# Mutations in a nanobody designed against 2-aminomuconate deaminase

Target, 2-aminomuconate deaminase: MSTKEHESKNGNPIILADRAPALAHYPHGRIVNGMIYVSGISSRRLDNTYEGVKDNGDGTFDLDIKAQTKAVIENIKVILESAGATLDNVVDMTIFLTNMKDYGAMNEVYNQYFEAATGPSRTCVGVLSLPSPKLLIEIKAIALAPK

Starting nanobody (the binder): EVQLLESGGGEVQPGGSLRLSCAASGFTFSNAIMSWYRQAPGKQREWVSTIVPSGSTAYAESVKGRFTISRDNAKNTLYLQMSSLRAEDTAVYYCAAELLPGDPLLRQPGVPNGYWGQGTLVTVKP

Here is the predicted structure of the unmutated complex.
């Protein structure tokens, strides 16, 4: 859990020592005006490995969209829980896929976490790349802070 | 060509200190994720520490409070300051780099984004 609390004009950061460190100057999330803005989250781990990536040992990798989707949502959940929230607090998600062929398989996992009537609003788009060629998915989430 | 050259290994008594260095070339050092790994005899390679371009660091639980990772972007050098060394820290220590998007090297087809050094041996005497 984050032990750092640092007030600024744009609220309070969430910084977790047991999650992959940010690659630039941004926190895992930011709490402001009753909302939690979770940074874009991937399957990268603390030890700079990636969930859903199998190294074949010959310079190629097998990438697993379902494993990556699950890891991303679980990472977002951990960030929210550090602030006293849950996935039920999520109001909006933006999903970035490197290939829209993965849309169906991603949804199969996603639908295990959210229900139609209570799930967040959503956008899903294809992008050319993410900050590692090993990544198939990244998610940006916005949630209500708990009262 | 990417080169990662570790140095600073050697023999040390329990409780002692060593500083490992990794001289890097052939890629944009300041924008790479840099890590230390180690491999003890008969064991799998294990992660020790990472420093990312933002300067944020992460450590394996077994080394927290004893090891400090740092980087000097002007010298293209990664460091690992080791203190309070124990027999279980005996291993070959490897420098590793993961290049991020935008590195000119990655514009070439088929170029991997991850690289390893040859390692430096650290022996903590029993």
């Amino acid at each position: 859990m984050s032990t750092k609390e640092h007030e600024s004009k744009n609220g309070n950061p969430i910084i977790l020592a047991d999650r992959a460190p940010a690659l630039a100057h941004y926190p895992h999330g930011r709490i402001v005006n009753g909302m939690i803005y979770v940074s874009g989250i991937s399957s990268r781990r603390l030890d700079n490995t990636y969930e859903g990536v199998k190294d074949n040992g010959d310079g190629t990798f097998d990438l697993d969209i379902k494993a990556q989707t699950k890891a991303v949502i679980e990472n977002i959940k951990v960030i929210l829980e550090s602030a006293g929230a849950t996935l039920d607090n999520v109001v909006d998600m933006t999903i970035f896929l490197t290939n829209m062929k993965d849309y169906g398989a991603m949804n199969e996992v996603y639908n295990q976490y959210f229900e139609a009537a209570t799930g967040p609003s959503r956008t899903c788009v294809g992008v050319l790349s993410l900050p590692s060629p090993k990544l198939l998915i990244e998610i940006k989430a916005i949630a209500l802070a708990p009262k | 060509e990417v080169q990662l050259l570790e140095s600073g290994g050697g023999e040390v008594q329990p409780g002692g200190s060593l500083r490992l260095s990794c001289a890097a070339s052939g890629f944009t050092f300041s924008n790479a994720i840099m890590s230390w790994y180690r491999q003890a005899p008969g064991k799998q390679r294990e992660w020790v520490s990472t420093i990312v371009p933002s300067g944020s660091t992460a450590y394996a639980e077994s080394v927290k409070g004893r090891f400090t990772i740092s980087r000097d972007n002007a010298k293209n050098t990664l460091y690992l300051q080791m203190s309070s060394l124990r027999a279980e820290d005996t291993a070959v220590y490897y420098c590793a780099a993961e290049l991020l998007p935008g590195d000119p090297l990655l514009r070439q087809p088929g170029v991997p984004n991850g690289y390893w050094g040859q390692g430096t041996l650290v022996t903590v005497k029993p």

All structures and outcomes below are computed predictions, and none has been measured.

1. Glu98Met, in the binder's CDR3, ranks far worse than the starting sequence, which remains the working design. Glu98 hydrogen-bonds to target Asn48 and Tyr50 and rests against the tyrosine, whereas the mutant cannot be placed reliably on the target. Methionine has a similar length but no carboxylate, so the loss of those polar bonds is the likely cause.

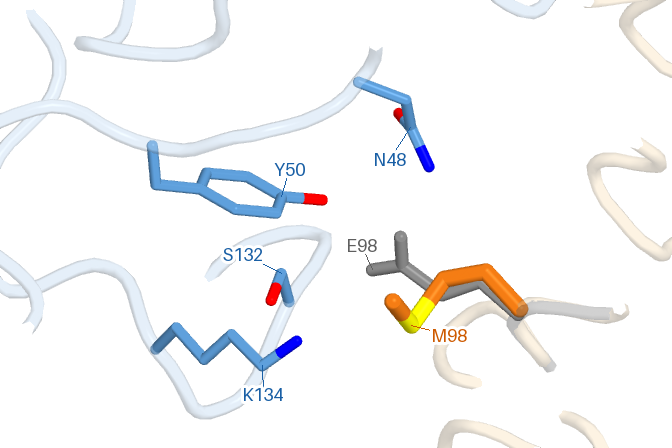
Glu98Met overlaid on the earlier pose, with the old side chain in gray, the new in orange, and target Asn48, Tyr50, Ser132 and Lys134 in blue. Each close-up shows one of several predicted models, with close polar atoms joined by dashes; the text counts only contacts that most of the models share.

2. Ile33Ala in CDR1 and Val52Ala in CDR2 together come out far behind in the prediction. Ile33 lies against target Leu23 and Asn48, and Val52 against target Pro21 and Leu23. With both shortened, no dependable binding mode emerges, perhaps because two methyl groups cannot cover this largely hydrophobic patch.

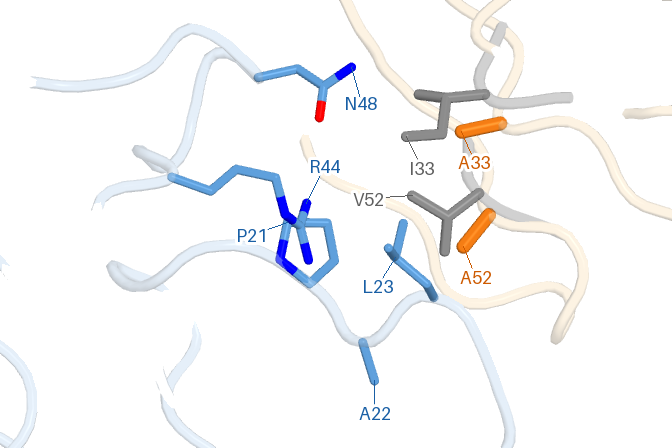
Ile33Ala and Val52Ala beside target Pro21, Leu23 and Asn48.

3. Pro53Phe, in CDR2, is predicted to be very harmful. The proline only grazes target Leu23, yet replacing it leaves the complex uncertain. So small a contact does not explain the result; proline may instead matter by restraining the loop's backbone.

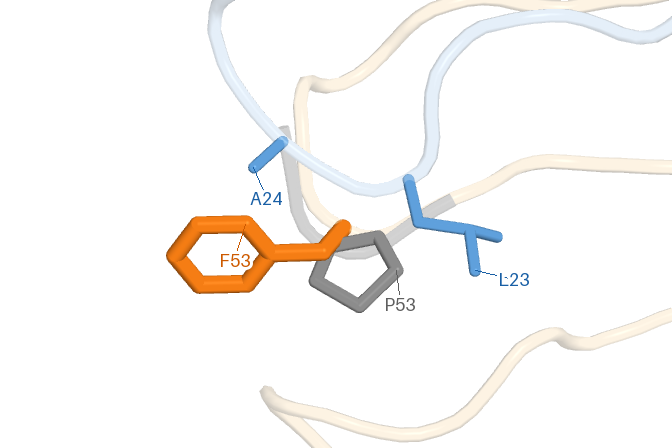
Pro53Phe near target Leu23 and Ala24.

4. With Ile33Val and Val52Asp, the binder ranks far worse. Both original side chains touch target Leu23, and the mutant has no trustworthy placement. Burying a carboxylate beside target Pro21 and Leu23 is plausibly costly, although the shorter side chain at binder position 33 may contribute.

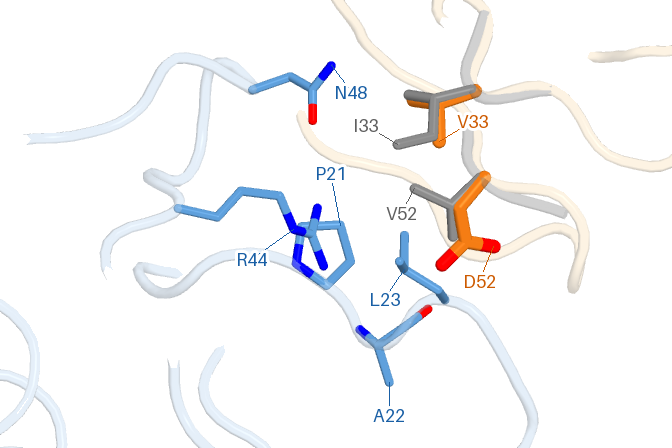
Ile33Val and Val52Asp overlaid on the earlier pose, near target Pro21, Leu23 and Asn48.

5. The CDR2 pair Pro53Arg and Ser54Asp falls far behind the working design. Ser54 hydrogen-bonds to the backbone of target Ala22, touches Ala24, and uses its own backbone to bond with target Leu23 and His25. The mutant's position is unresolved, suggesting that this close fit tolerates the new charges or the loss of proline poorly.

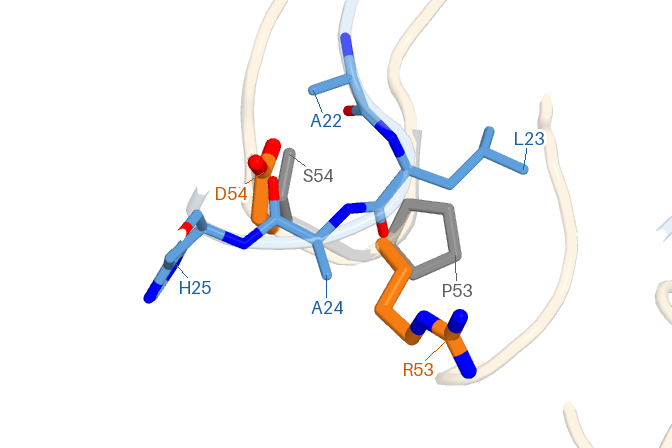
Pro53Arg and Ser54Asp overlaid on the earlier pose, along target Ala22 to His25.

6. Arg107Ser with Asn113Tyr, both in CDR3, is predicted to be harmless but no help, and is not kept. Binder position 107 makes no lasting target contact as either residue, while Tyr113 leans on target Pro133 just as Asn113 does. The larger ring finds no additional partner.

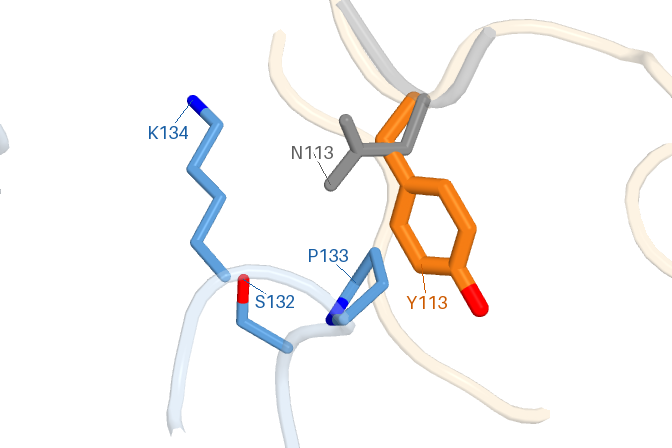
Asn113Tyr beside target Ser132, Pro133 and Lys134.

7. Ser54Met ranks worse. Methionine lies against target Ala24 and His25, but the hydrogen bonds that Ser54 makes with target Ala22, Leu23 and His25 disappear. Nonpolar bulk seems a poor substitute for close polar pairing with this loop.

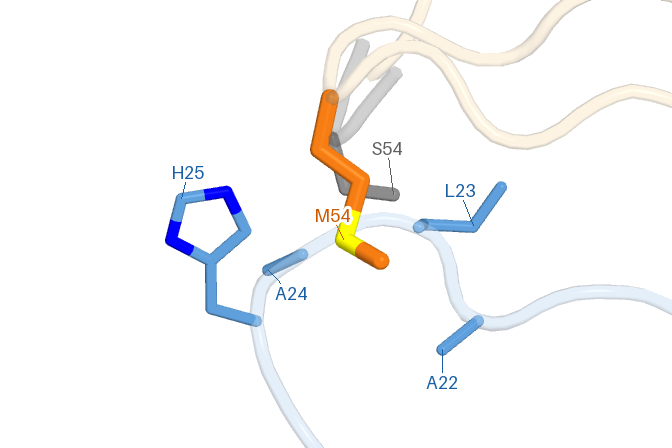
Ser54Met alongside target Ala22, Leu23, Ala24 and His25.

8. Combining Pro53Trp with Glu98Gln is predicted to do great harm. The light touch of Pro53 on target Leu23 and the bonds from Glu98 to target Asn48 and Tyr50 give way to an ill-defined complex. Glutamine can still hydrogen-bond, and an aromatic at binder position 53 is damaging alone in round 3, so this round cannot show whether the glutamate's charge is needed.

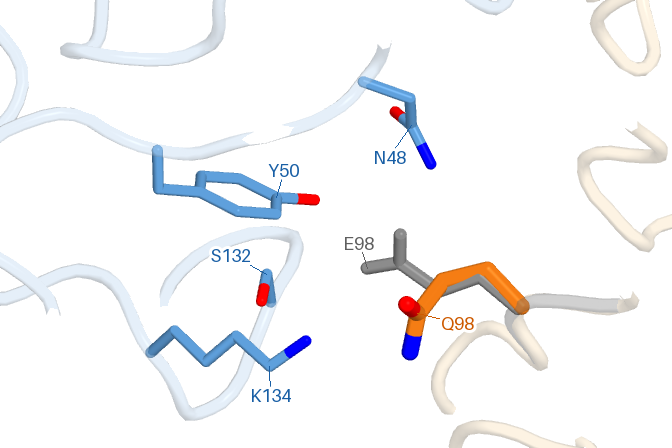
Glu98Gln overlaid on the earlier pose, near target Asn48, Tyr50 and Lys134.

9. Ile33Ser and Glu98His jointly come out far behind. Both original residues meet target Asn48, with Ile33 also covering target Leu23 and Glu98 bonding to target Tyr50. No reliable arrangement is found for the mutant. Lost hydrophobic surface, altered hydrogen bonding or both could be responsible.

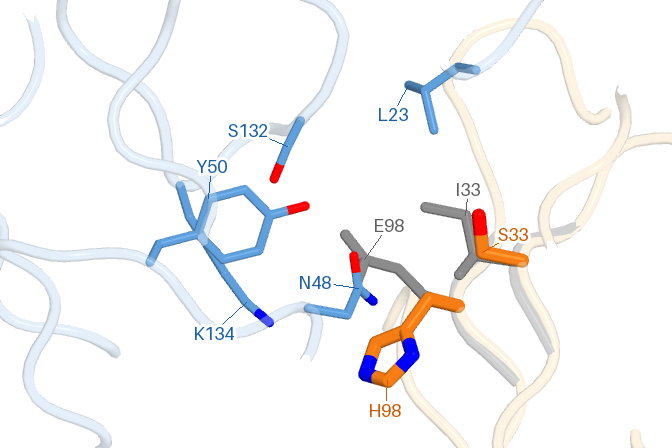
Ile33Ser and Glu98His overlaid on the earlier pose, near target Leu23, Asn48 and Tyr50.

10. Arg107Asp and Gly114Asp, in CDR3, come out ahead in the prediction and enter the working design. Where Gly114 has no stable contact, Asp114 forms a salt bridge with target Lys134, and binder Asn113 gains a hydrogen bond to the same lysine. These gains apparently outweigh the like charge of nearby target Asp55. Binder position 107 still has no steady partner, but its contribution cannot be separated.

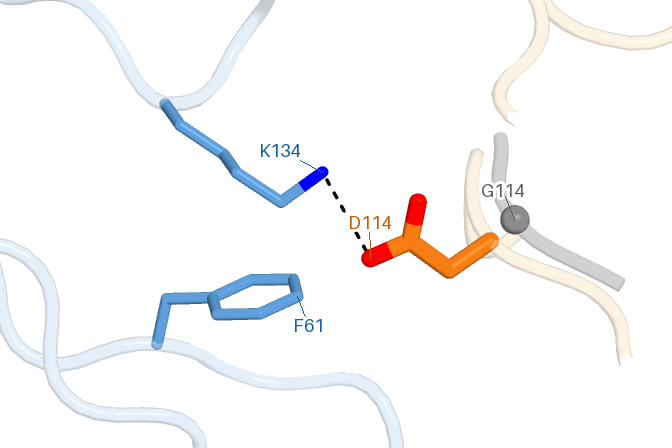
Gly114Asp near target Phe61 and Lys134.

11. Ser54Gly with Asp114Ser ranks worse than the new working design. Of the Ser54 contacts, glycine keeps only the backbone bond to target His25. Ser114 offers target Lys134 a hydrogen bond in place of a salt bridge, and a second bridge to that lysine, from binder Glu98, is also lost. Either site could account for the decline.

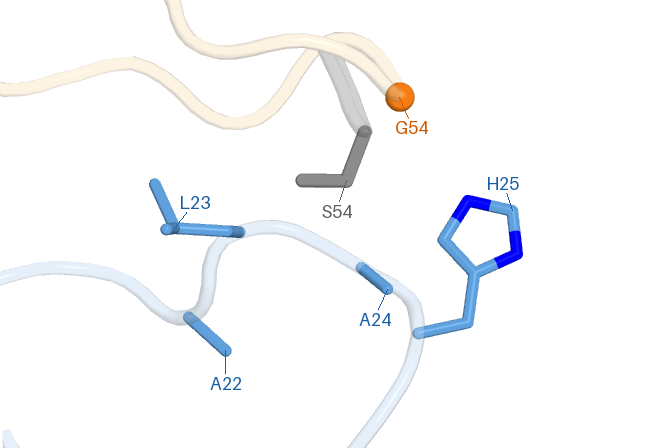
Ser54Gly alongside target Ala22, Leu23, Ala24 and His25.

12. Ala58Ser in CDR2, paired with Asp114Val, is predicted to be strongly harmful. Ser58 keeps alanine's contact with target Leu46 and adds a hydrogen bond to its backbone, but Val114 scarcely reaches target Lys134. Binder Asn113 loses its bond to that lysine, binder Tyr37 its bond to the target Asp47 backbone, and binder Glu98 its packing against target Tyr50. Removing the salt bridge may unsettle this wider network, though neither mutation is tested alone.

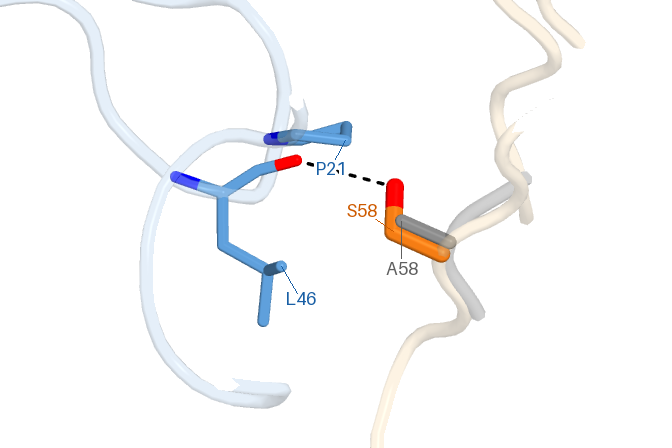
Ala58Ser near target Pro21 and Leu46.

13. Val52Thr and Asn113Leu rank better together, and both are carried forward. Val52 at this stage touches only target Leu23; threonine, similar in shape but bearing a hydroxyl, contacts target Pro21, Ala22 and Leu23 and hydrogen-bonds to the Ala22 backbone. Leu113 gives up the bond to target Lys134 and nestles against target Phe61, Pro133 and Lys134. Binder Ser54 gains a bond to the target Ala24 backbone and binder Ser56 meets target Pro21, while binder Leu100 leaves target Leu23. The benefit may come from either site or both.

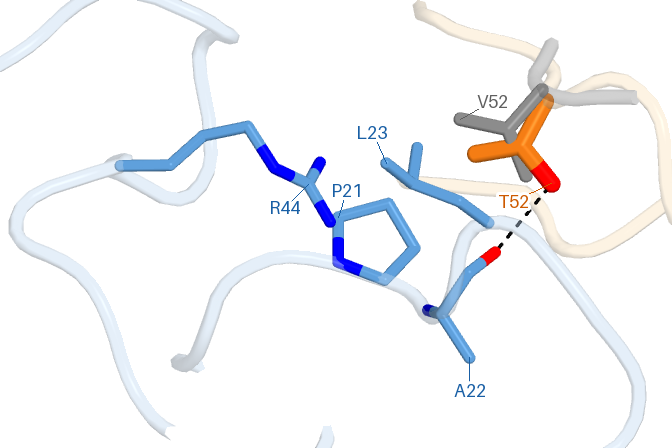
Val52Thr beside target Pro21, Ala22, Leu23 and Arg44.

14. Pro101Trp, in CDR3, is predicted to be helpful and joins the working design. Proline contacts only target Pro131, whereas tryptophan spreads over target Ser129, Pro131, Ser132 and Pro133 and makes a main-chain hydrogen bond with the Pro131 backbone. Binder Leu100 now reaches target Leu23 and Ser132, and binder Thr50 meets target Asn48. The broad indole probably suits this loop, since proline rings pack well against aromatic faces.

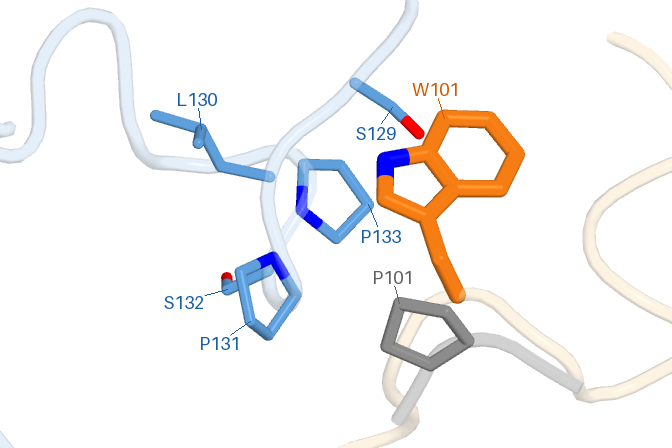
Pro101Trp with the target segment from Ser129 to Pro133.

15. Ile33Thr comes out behind. Threonine merely brushes target Leu23 and Asn48, against which isoleucine sits closely. Because this mutation is isolated, it points to a need for more nonpolar bulk here than threonine supplies.

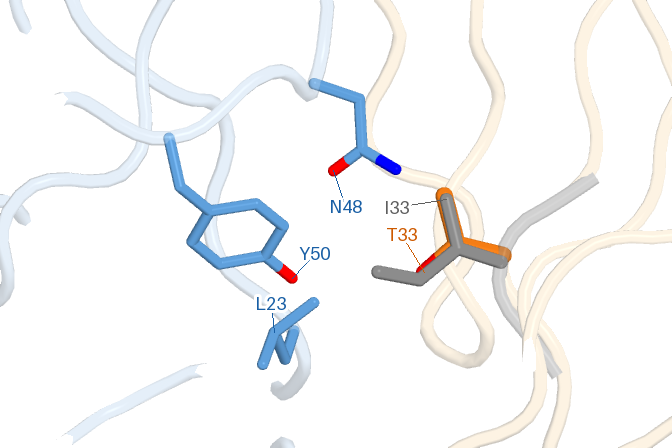
Ile33Thr near target Leu23, Asn48 and Tyr50.

16. Ile33Phe, together with the reversion Thr52Val, ranks worse. Phe33 retains target Leu23 and Asn48 and adds Arg44, but Val52 touches only target Pro21 and cannot make threonine's hydrogen bond. Binder Ser54 trades its bond to target Ala24 for one to Leu23, while binder Ala58 and Leu100 lose target Pro21 and Leu23, respectively. The ring may displace its neighbours, or the missing hydroxyl may loosen CDR2.

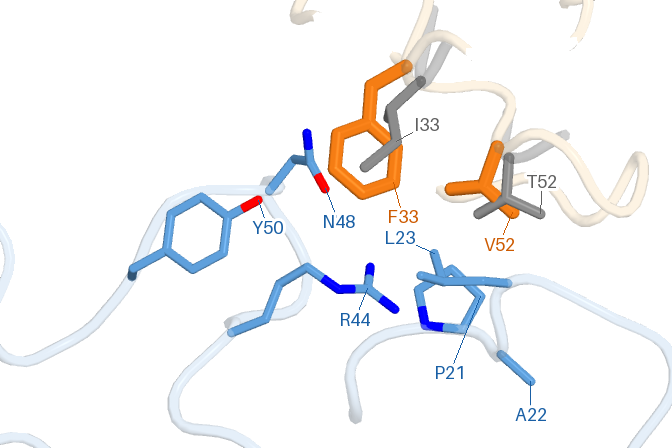
Ile33Phe and Thr52Val among target Pro21, Ala22, Leu23, Arg44 and Asn48.

17. Pro53Asp plus Leu113Glu lands far behind in the prediction. Asp53 contacts target Leu23 more fully than proline does, and binder Glu98 gains a bond to target Ser132. Glu113 stays against target Pro133 and Lys134, but forms no salt bridge and loses target Phe61. The contacts hardly explain so large a drop; charges beside nonpolar surfaces or a more flexible CDR2 might.

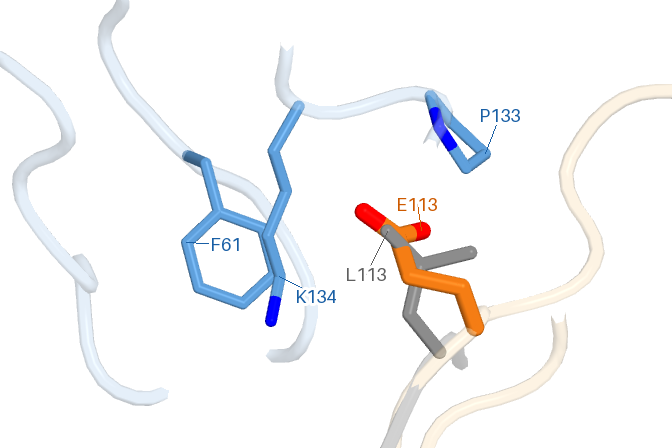
Leu113Glu beside target Phe61, Pro133 and Lys134.

18. Glu98Ile with Asp114Tyr ranks far worse. The pair removes both carboxylates that bridge to target Lys134, including the one that bonds to target Asn48 and Tyr50, and no credible complex is obtained. Uncharged, bulky side chains presumably cannot sustain this polar cluster.

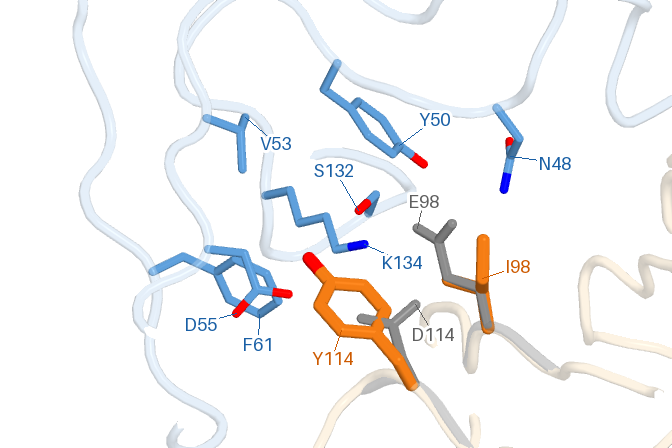
Glu98Ile and Asp114Tyr overlaid on the earlier pose, near target Asn48, Tyr50, Phe61 and Lys134.

The best design overall is that of round 14, carrying Val52Thr, Pro101Trp, Arg107Asp, Asn113Leu and Gly114Asp. It ranks far better than the start, and its interface is predicted with confidence.

Final nanobody: EVQLLESGGGEVQPGGSLRLSCAASGFTFSNAIMSWYRQAPGKQREWVSTITPSGSTAYAESVKGRFTISRDNAKNTLYLQMSSLRAEDTAVYYCAAELLWGDPLLDQPGVPLDYWGQGTLVTVKP

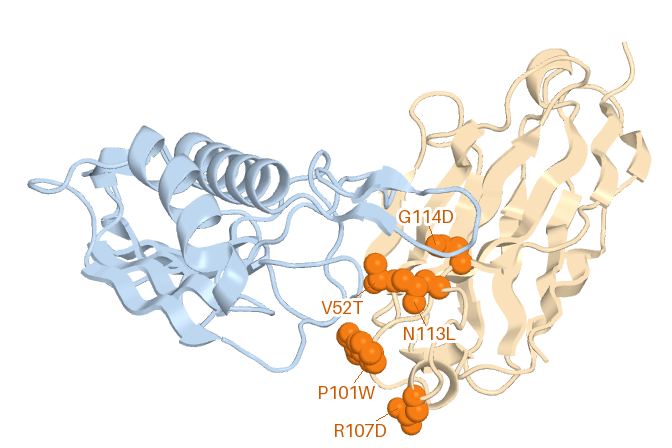
The whole final complex, with the target in pale blue, the binder in pale orange and side chains that differ from the start as orange spheres.

The predictions favor a binder with an acidic centre in CDR3: Glu98 bonded to target Asn48 and Tyr50, and both Glu98 and Asp114 paired with target Lys134. Around it they favor nonpolar cover, with a large aromatic at binder position 101 over target Pro131 and Pro133, and leucine at 113 reaching target Phe61. Of the retained mutations, only Pro101Trp is shown to help the prediction on its own.

Along target Pro21 to His25, the predictions favor small hydroxyl-bearing binder residues (Thr52 and Ser54) that bond to the target backbone, with Pro53 between them and the aliphatic Ile33 against target Leu23. Binder Trp47 and Ala58 complete the modelled interface at target Leu46. The predictions argue against replacing binder Glu98 or Pro53, making position 33 small and polar, or putting a long nonpolar side chain at 54. On the weaker evidence of paired mutations, they also disfavor charges at binder positions 52 to 54 and loss of the acid at 114.